# Tuning a minibinder against a phage head-tail adapter protein

The target was a phage head-tail adapter protein from Micrococcales, or possibly one domain of it: MLPSLMRQSFTRLRAPLVDDGHDNETQDWSKAQALEISNCLITPGATDEVIANRNGVLIQFTVHAPAGADVQALDRAIYQGVEYEIDGEPERWDTGVLDHTVIYLKKWRG

The starting design was an 86-residue helical minibinder: DLDRIYRKIERMARRKSRMGSLARAIMELIDENRDDREWAEGFLREAEEIVERAREAVERAEDGERLREMIRFFELIIEYLRALLQ

Structure prediction before any mutation:
Amino acid sequence: MLPSLMRQSFTRLRAPLVDDGHDNETQDWSKAQALEISNCLITPGATDEVIANRNGVLIQFTVHAPAGADVQALDRAIYQGVEYEIDGEPERWDTGVLDHTVIYLKKWRG
Amino acid sequence: DLDRIYRKIERMARRKSRMGSLARAIMELIDENRDDREWAEGFLREAEEIVERAREAVERAEDGERLREMIRFFELIIEYLRALLQ
Repeated sequence: MLPSLMRQSFTRLRAPLVDDGHDNETQDWSKAQALEISNCLITPGATDEVIANRNGVLIQFTVHAPAGADVQALDRAIYQGVEYEIDGEPERWDTGVLDHTVIYLKKWRG
Repeated sequence: DLDRIYRKIERMARRKSRMGSLARAIMELIDENRDDREWAEGFLREAEEIVERAREAVERAEDGERLREMIRFFELIIEYLRALLQ
């Protein structure tokens, strides 16, 4: 898909889930594992429609990743040395043409 | 001319296009790279391939509306890039 455009990367962080023996699973961020997600197109912000549908959450970057990118809503991302949370479930576009994954990166809002 | 084609693409990307944020991202890359002939030639070939594949896929689609929007968008991109490379 569009190799002349898809030339960026970010690091996906995933914390393993740890069972505390009380029917709870929690993320252990001290054991987070990194995976480089390559061949992305990453742009600042998001469209007005996306922002409106997310109740005004400030999206710092929109990532267009390869189809099937190993990213989940509970993961975090490092891009340009800064850590971000992922907003919502990654959007999987599977029309058969130009298939890709859309991921929205957000920062803490105090 | 180039400005008129660019404005058509911009309007299409700003409408509630099914192409969503990808169209906006493509516009930003055009803005950054339009003076790079090698980039424009590469993207033109890729856009032509996308349209060809999308036209084949729409014939088999139960609901091809997203594919048709993709075709319209990339046809404008192709027109823009061809004009740019003249």

Binder helix 2 lay across the target's strands at L41, T43 and H64. Helices 3 and 4 met two target loops, the N-terminal stretch from L2 to L5 and the loop carrying T95, V97 and L98, next to target W93.

All structures and binding outcomes here were computed, and none was measured. Each variant was compared with the baseline, the best design up to that point. Residues belong to the binder unless marked as the target's.

## The strand face and its border

The first variant was S21->T + R53->Q. S21 had hydrogen-bonded to target H64, while R53 had bonded to the backbone of target G96 and rested on target V97. Scoring the pair suggested better binding, and both changes entered the baseline. T21 only grazed the target around H64, and Q53 kept just the packing, so the contacts did not explain the gain.

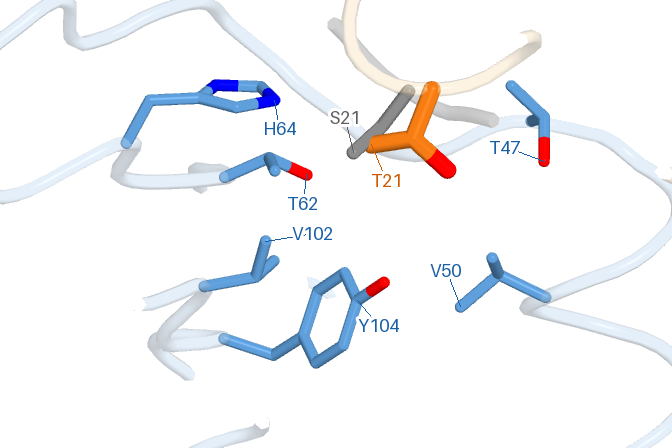
S21->T near target T47, T62, H64 and Y104, with the old side chain gray, the new one orange and target residues blue. Dashes in these pictures mark polar contacts in a single prediction; some don't hold up in repeat predictions, and the text doesn't count them.

In R15->K + R18->E, R15 had brushed target E49 and R18 had lain against target W93. The changes were predicted to make the binder far less potent at binding. E18 still met the tryptophan, but K15 had no steady contact, and the pose shifted, losing packing on target E49, H64 and T43. A negative charge near target E91 may have been unfavorable.

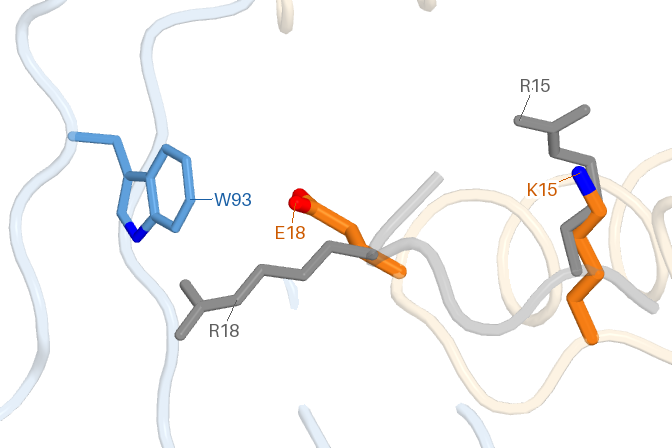
R15->K + R18->E with target W93, the old binder superposed on the new pose.

## Between the strands and the N-terminal loop

Next came L29->F + E46->R. L29 had touched target L5 and L41. E46 had nestled against target L2, P3 and S4, hydrogen-bonding to the serine's backbone and side chain. The modelled complex seemed more loosely bound. F29 reached target S4 and L5, but R46 made neither hydrogen bond, and W39 lost its own bond to target S4. Losing that network was a plausible cause.

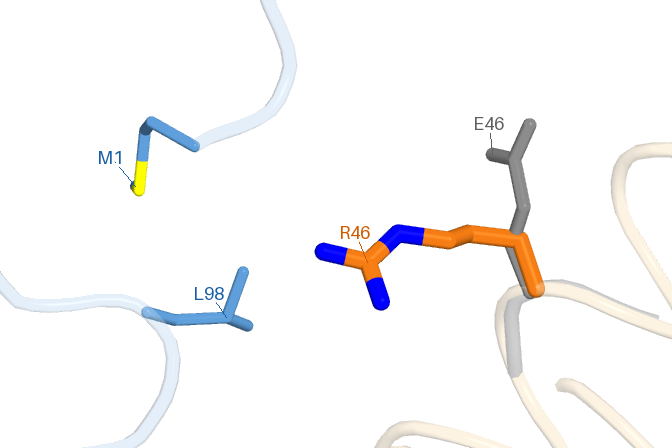
E46->R with target M1 and L98, the old binder superposed on the new pose.

R14->Y + T21->Y replaced an arginine with no steady contact and a threonine that skimmed the strands. The prediction flagged a possible large affinity loss. Y14 found no partner, and Y21 pressed on target T47 and H64, while W39 lost its hold on target S4 and L5. A bulky ring at 21 may have disturbed the binder's seating.

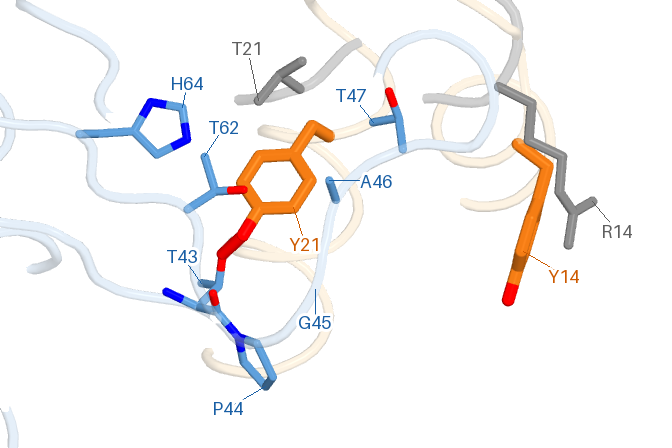
R14->Y + T21->Y with target T43, T47, T62 and H64.

E46->L + F74->L altered the glutamate bonded to target S4 and a ring touching target L2 and L98. Predicted binding probably deteriorated sharply. No reliable pose emerged, so new contacts could not be read. Leucine's side chain cannot hydrogen-bond and is smaller than phenylalanine's, so either change could have contributed.

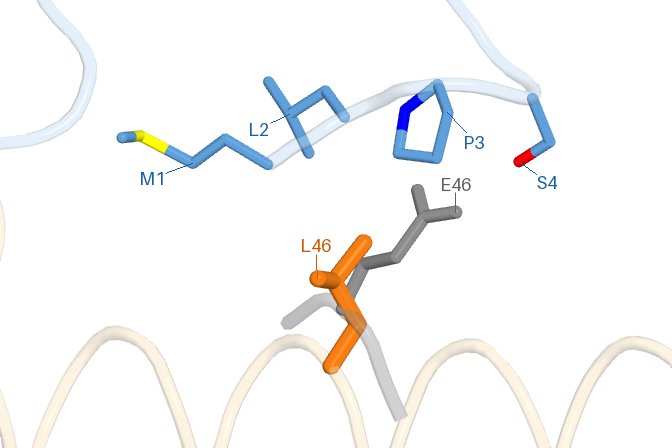
E46->L with target M1, L2, P3 and S4.

In N33->E + G42->D, N33 had made no lasting contact and G42 had only just reached target S4. The pair boosted predicted affinity and joined the baseline. Neither new residue engaged the target more closely. W39 gained packing on target S4 and L29 left target L41, which offered no clear explanation.

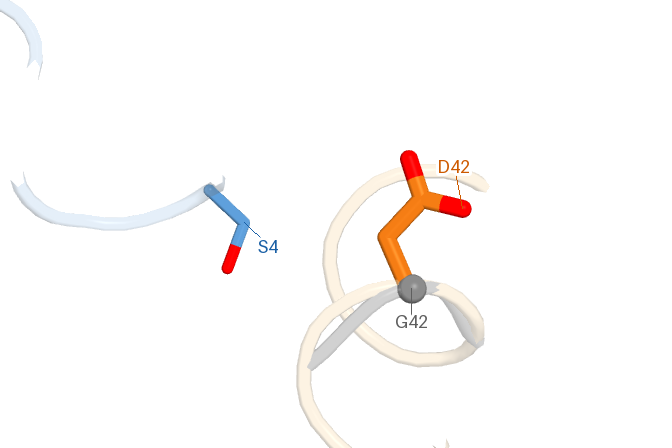
G42->D beside target S4.

## Helix 2 and the flanking loops

A25->S + E28->Y changed an alanine resting on target L41 and a glutamate grazing target T43 and P44. Scoring suggested better binding, and both changes were carried forward. S25 packed against target L41 and T43 and hydrogen-bonded to target T43 and H64. Y28 covered target T43 and P44, and L22 gained contact with target L98. A small hydroxyl likely suited the polar strand residues, and a ring the proline, though neither change was tested alone.

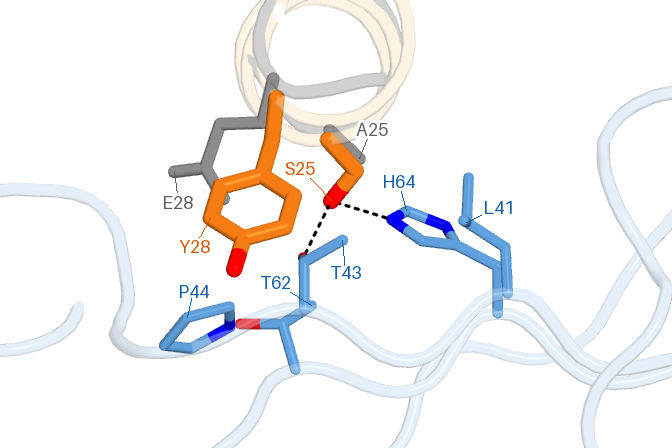
A25->S + E28->Y with target L41, T43, P44 and H64.

Before R18->K + D63->H, R18 had leaned on target W93 and D63 had lacked a steady partner. The variant was predicted to bind about as potently as the baseline, which stayed. K18 kept the tryptophan contact, as a similar long cation might. H63 bonded to the backbone of target D94 and touched target T95, without evident net benefit.

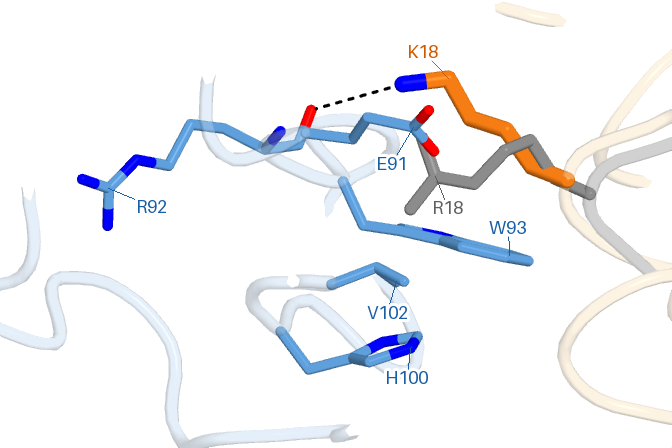
R18->K with target E91, R92 and W93.

E46->V + R66->K replaced the glutamate at target S4 and an arginine against target T95. The modelled complex seemed much more loosely bound. K66 preserved its contact, but V46 merely brushed the N-terminal loop, and I26 and W39 lost packing there. Short, nonpolar valine probably could not secure that loop.

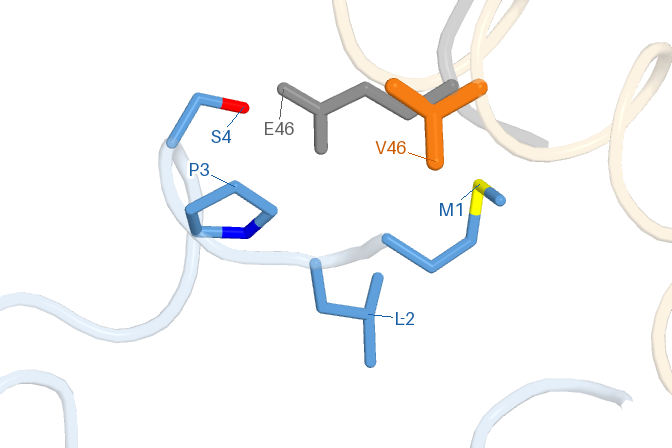
E46->V with target M1, L2, P3 and S4.

In R24->H + S25->Q, R24 had rested on target T47 and S25 had bonded to target T43 and H64. The prediction flagged a possible affinity loss. H24 kept its contact. Q25 bonded to target T43 and the backbones of target L41 and T62, but no longer to the histidine, and packing on target V97 and L98 thinned. Glutamine may have been too long for this spot, despite its new bonds.

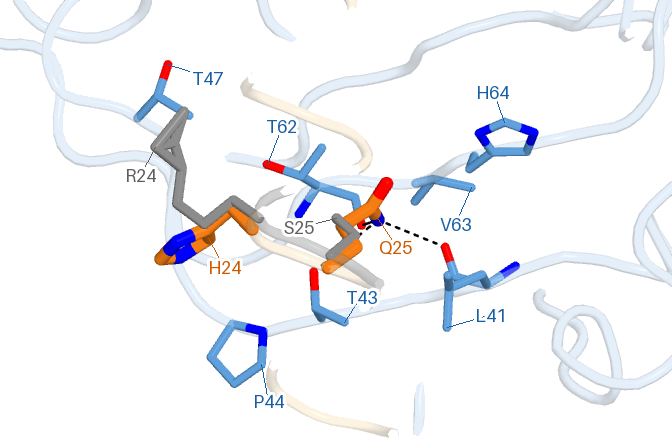
R24->H + S25->Q with target L41, T43, T47, T62 and H64.

## The hydrophobic patches and target S4

I50->V + L67->I involved an isoleucine on target V97 and L98 and a leucine on target T95 and V97. Predicted binding probably persisted unchanged, and the baseline was retained. V50 held only target L98, while I67 grazed target T95. This patch apparently tolerated some lost packing.

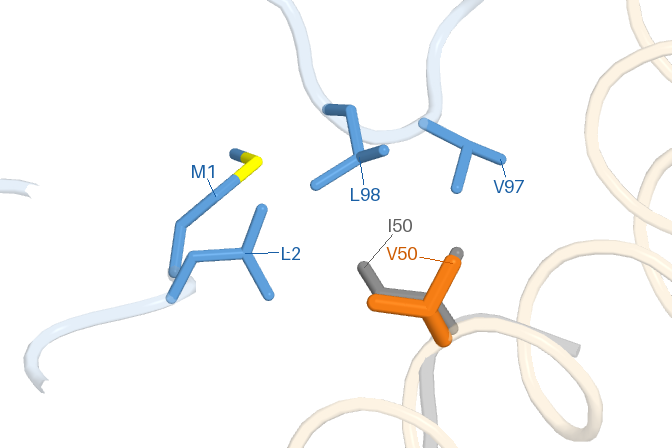
I50->V with target L2, V97 and L98.

In L29->Y + F43->W, both old residues had touched target L5, and F43 also target L2. The pair compromised predicted affinity. Y29 moved onto target L41 and T43, bonding to target Q8 and the backbone of target I42, and E33 formed a salt bridge with target R7. W43 kept only target L5. The polar gains may not have repaid the loss of hydrophobic cover on the N-terminal leucines.

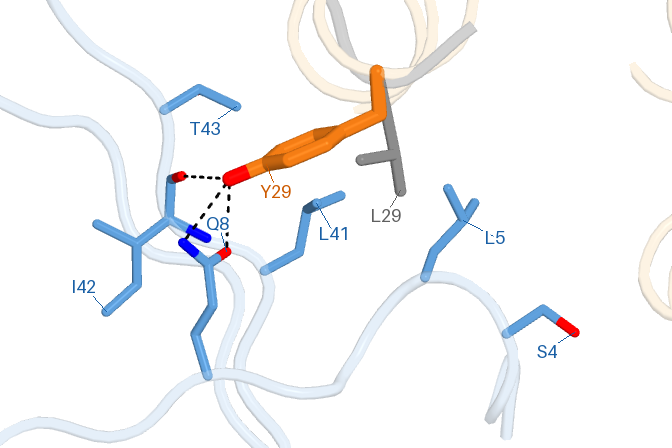
L29->Y with target L5, Q8, L41, I42 and T43.

S17->N + E46->K exchanged a loop serine without steady contacts and the glutamate bonded to target S4. Scoring suggested far poorer binding. N17 scarcely reached target E49, and K46 only skimmed the N-terminal loop, while W39 lost its bond to target S4. Lysine's side chain cannot accept hydrogen bonds, which likely mattered here.

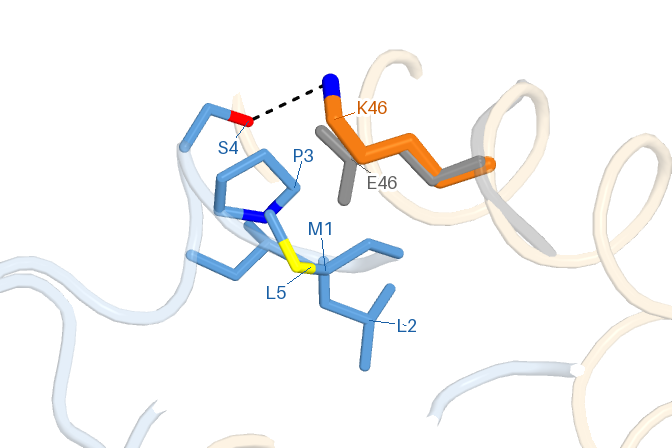
E46->K with target L2, P3, S4 and L5.

R18->M + E46->R changed the residues facing target W93 and S4, respectively. The resulting binder was expected to be less potent at binding. M18 spread over target E91, R92, W93 and V102, but R46 retained only target L2, and W39 let go of target S4. The broken hydrogen bonds probably outweighed anything methionine added.

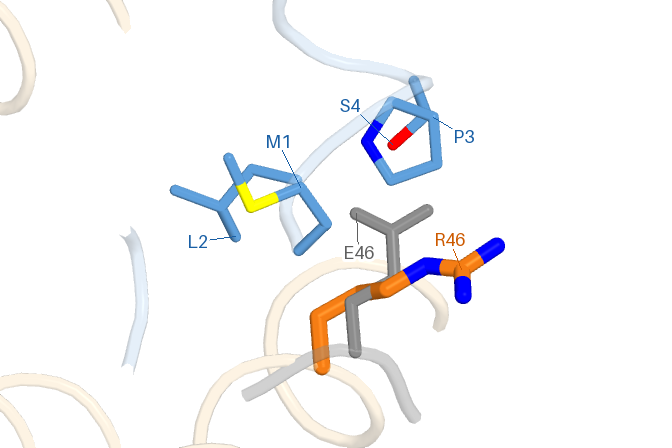
E46->R with target M1, L2, P3 and S4.

In S25->T + A54->M, S25 had bonded to target T43 and H64, and A54 had lightly touched target V97. The modelled complex seemed far more loosely bound. T25 packed against the strands but made neither bond. M54 reached target V97 and L98, while Q53 and L22 lost their contacts there. Threonine's methyl may have misdirected its hydroxyl, or methionine may have crowded its neighbors.

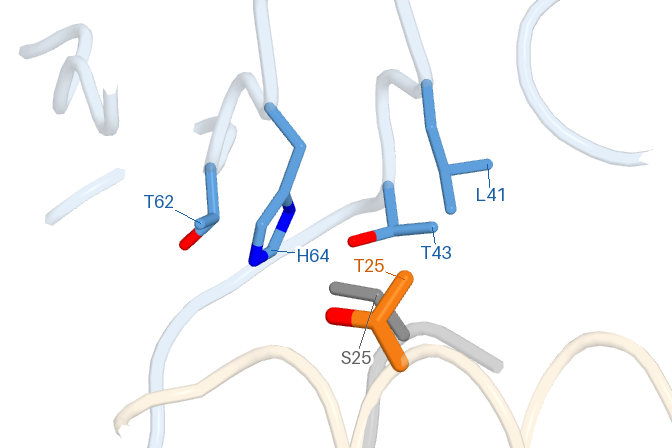
S25->T with target L41, T43, T62 and H64.

W39->L + F43->Y altered two aromatics. W39 had covered target S4 and L5 and bonded to the serine's backbone, and F43 had bridged target L2 and L5. The prediction flagged a possible large affinity loss. L39 kept only packing on target S4, and Y43 met target S4 and L5 but left target L2. Losing the indole's hydrogen bond and the leucine contacts was the likely cost.

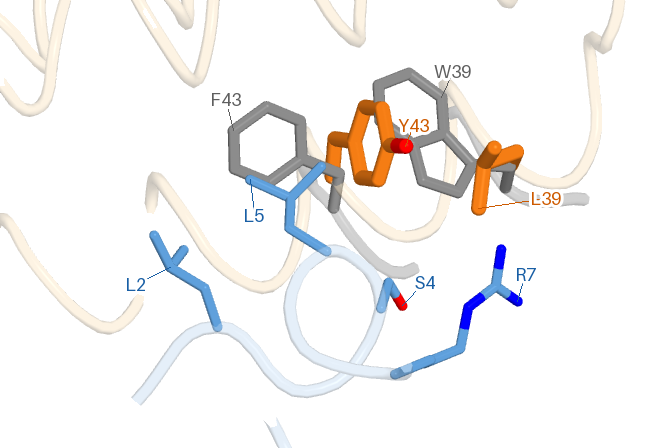
W39->L + F43->Y with target L2, S4, L5 and R7.

## The rim of the site

In L29->M + Q53->F, L29 had sat on target L5 and Q53 on target V97. Predicted binding probably stayed much the same, so neither change was adopted. Both contacts survived and M29 added target L41, but K16 left target E49 and L22 left target L98. The gains and losses may have cancelled.

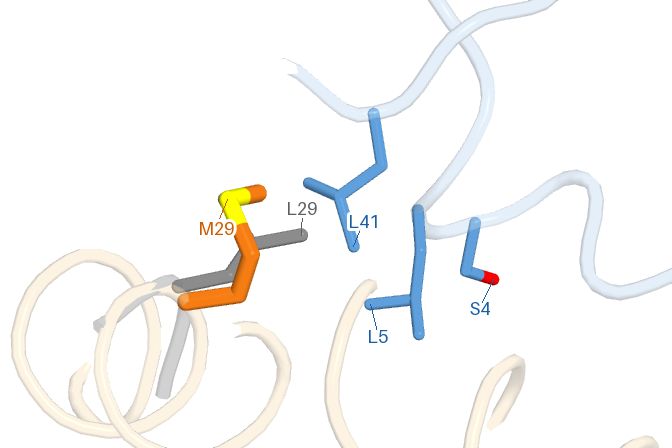
L29->M with target S4, L5 and L41.

K16->R + R18->Y replaced residues lying against target E49 and W93, respectively. The pair spared predicted affinity without improving it, and the baseline stood. Each new side chain kept the same partner, plausibly because arginine preserved the charge at 16 and tyrosine offered the tryptophan a flat surface.

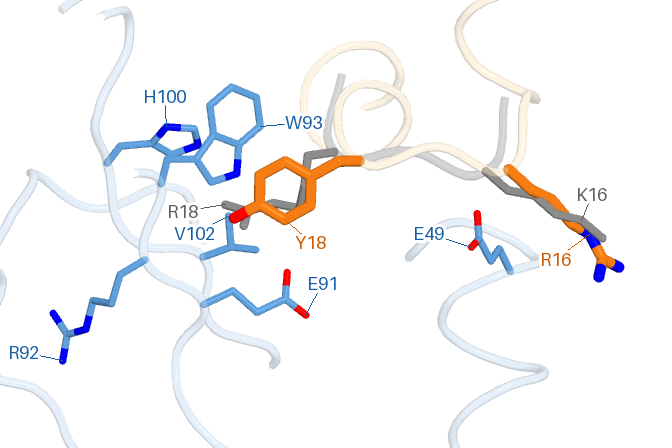
K16->R + R18->Y with target E49, E91 and W93.

## The whole interface

The best design carried S21->T + A25->S + E28->Y + N33->E + G42->D + R53->Q. It was predicted to bind far better than the start, with a confidently modelled interface.

Its sequence was: DLDRIYRKIERMARRKSRMGTLARSIMYLIDEERDDREWAEDFLREAEEIVEQAREAVERAEDGERLREMIRFFELIIEYLRALLQ

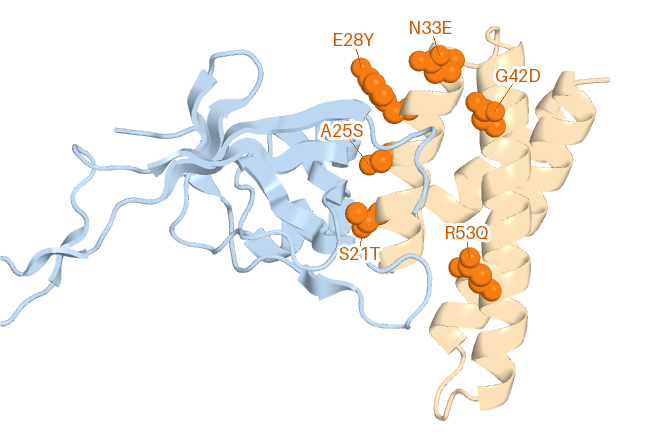
The final complex, with the target pale blue, the binder pale orange and side chains that differ from the start as orange spheres.

At the target's N-terminal loop, the predictions favored E46 and W39 hydrogen-bonding to target S4, with I26, L29, F43 and F74 covering target L2 and L5. Every variant that put a basic or hydrophobic residue at 46 fared worse, though each also carried a second change.

On the strands, they favored a compact residue at 21, serine at 25 bonding to target T43 and H64, and tyrosine at 28 over target P44. L22, I50, L67, M70 and F74 supplied nonpolar cover for target V97 and L98, with some latitude at 50 and 67. Against target W93, position 18 accepted arginine, lysine or tyrosine.

The predictions disfavored variants with glutamate at 18, tyrosine at 21, anything larger than serine tried at 25, aromatics at 29, or replacements for W39 and F43. Extra contacts elsewhere did not rescue designs that gave up the hydrogen bonds to target S4.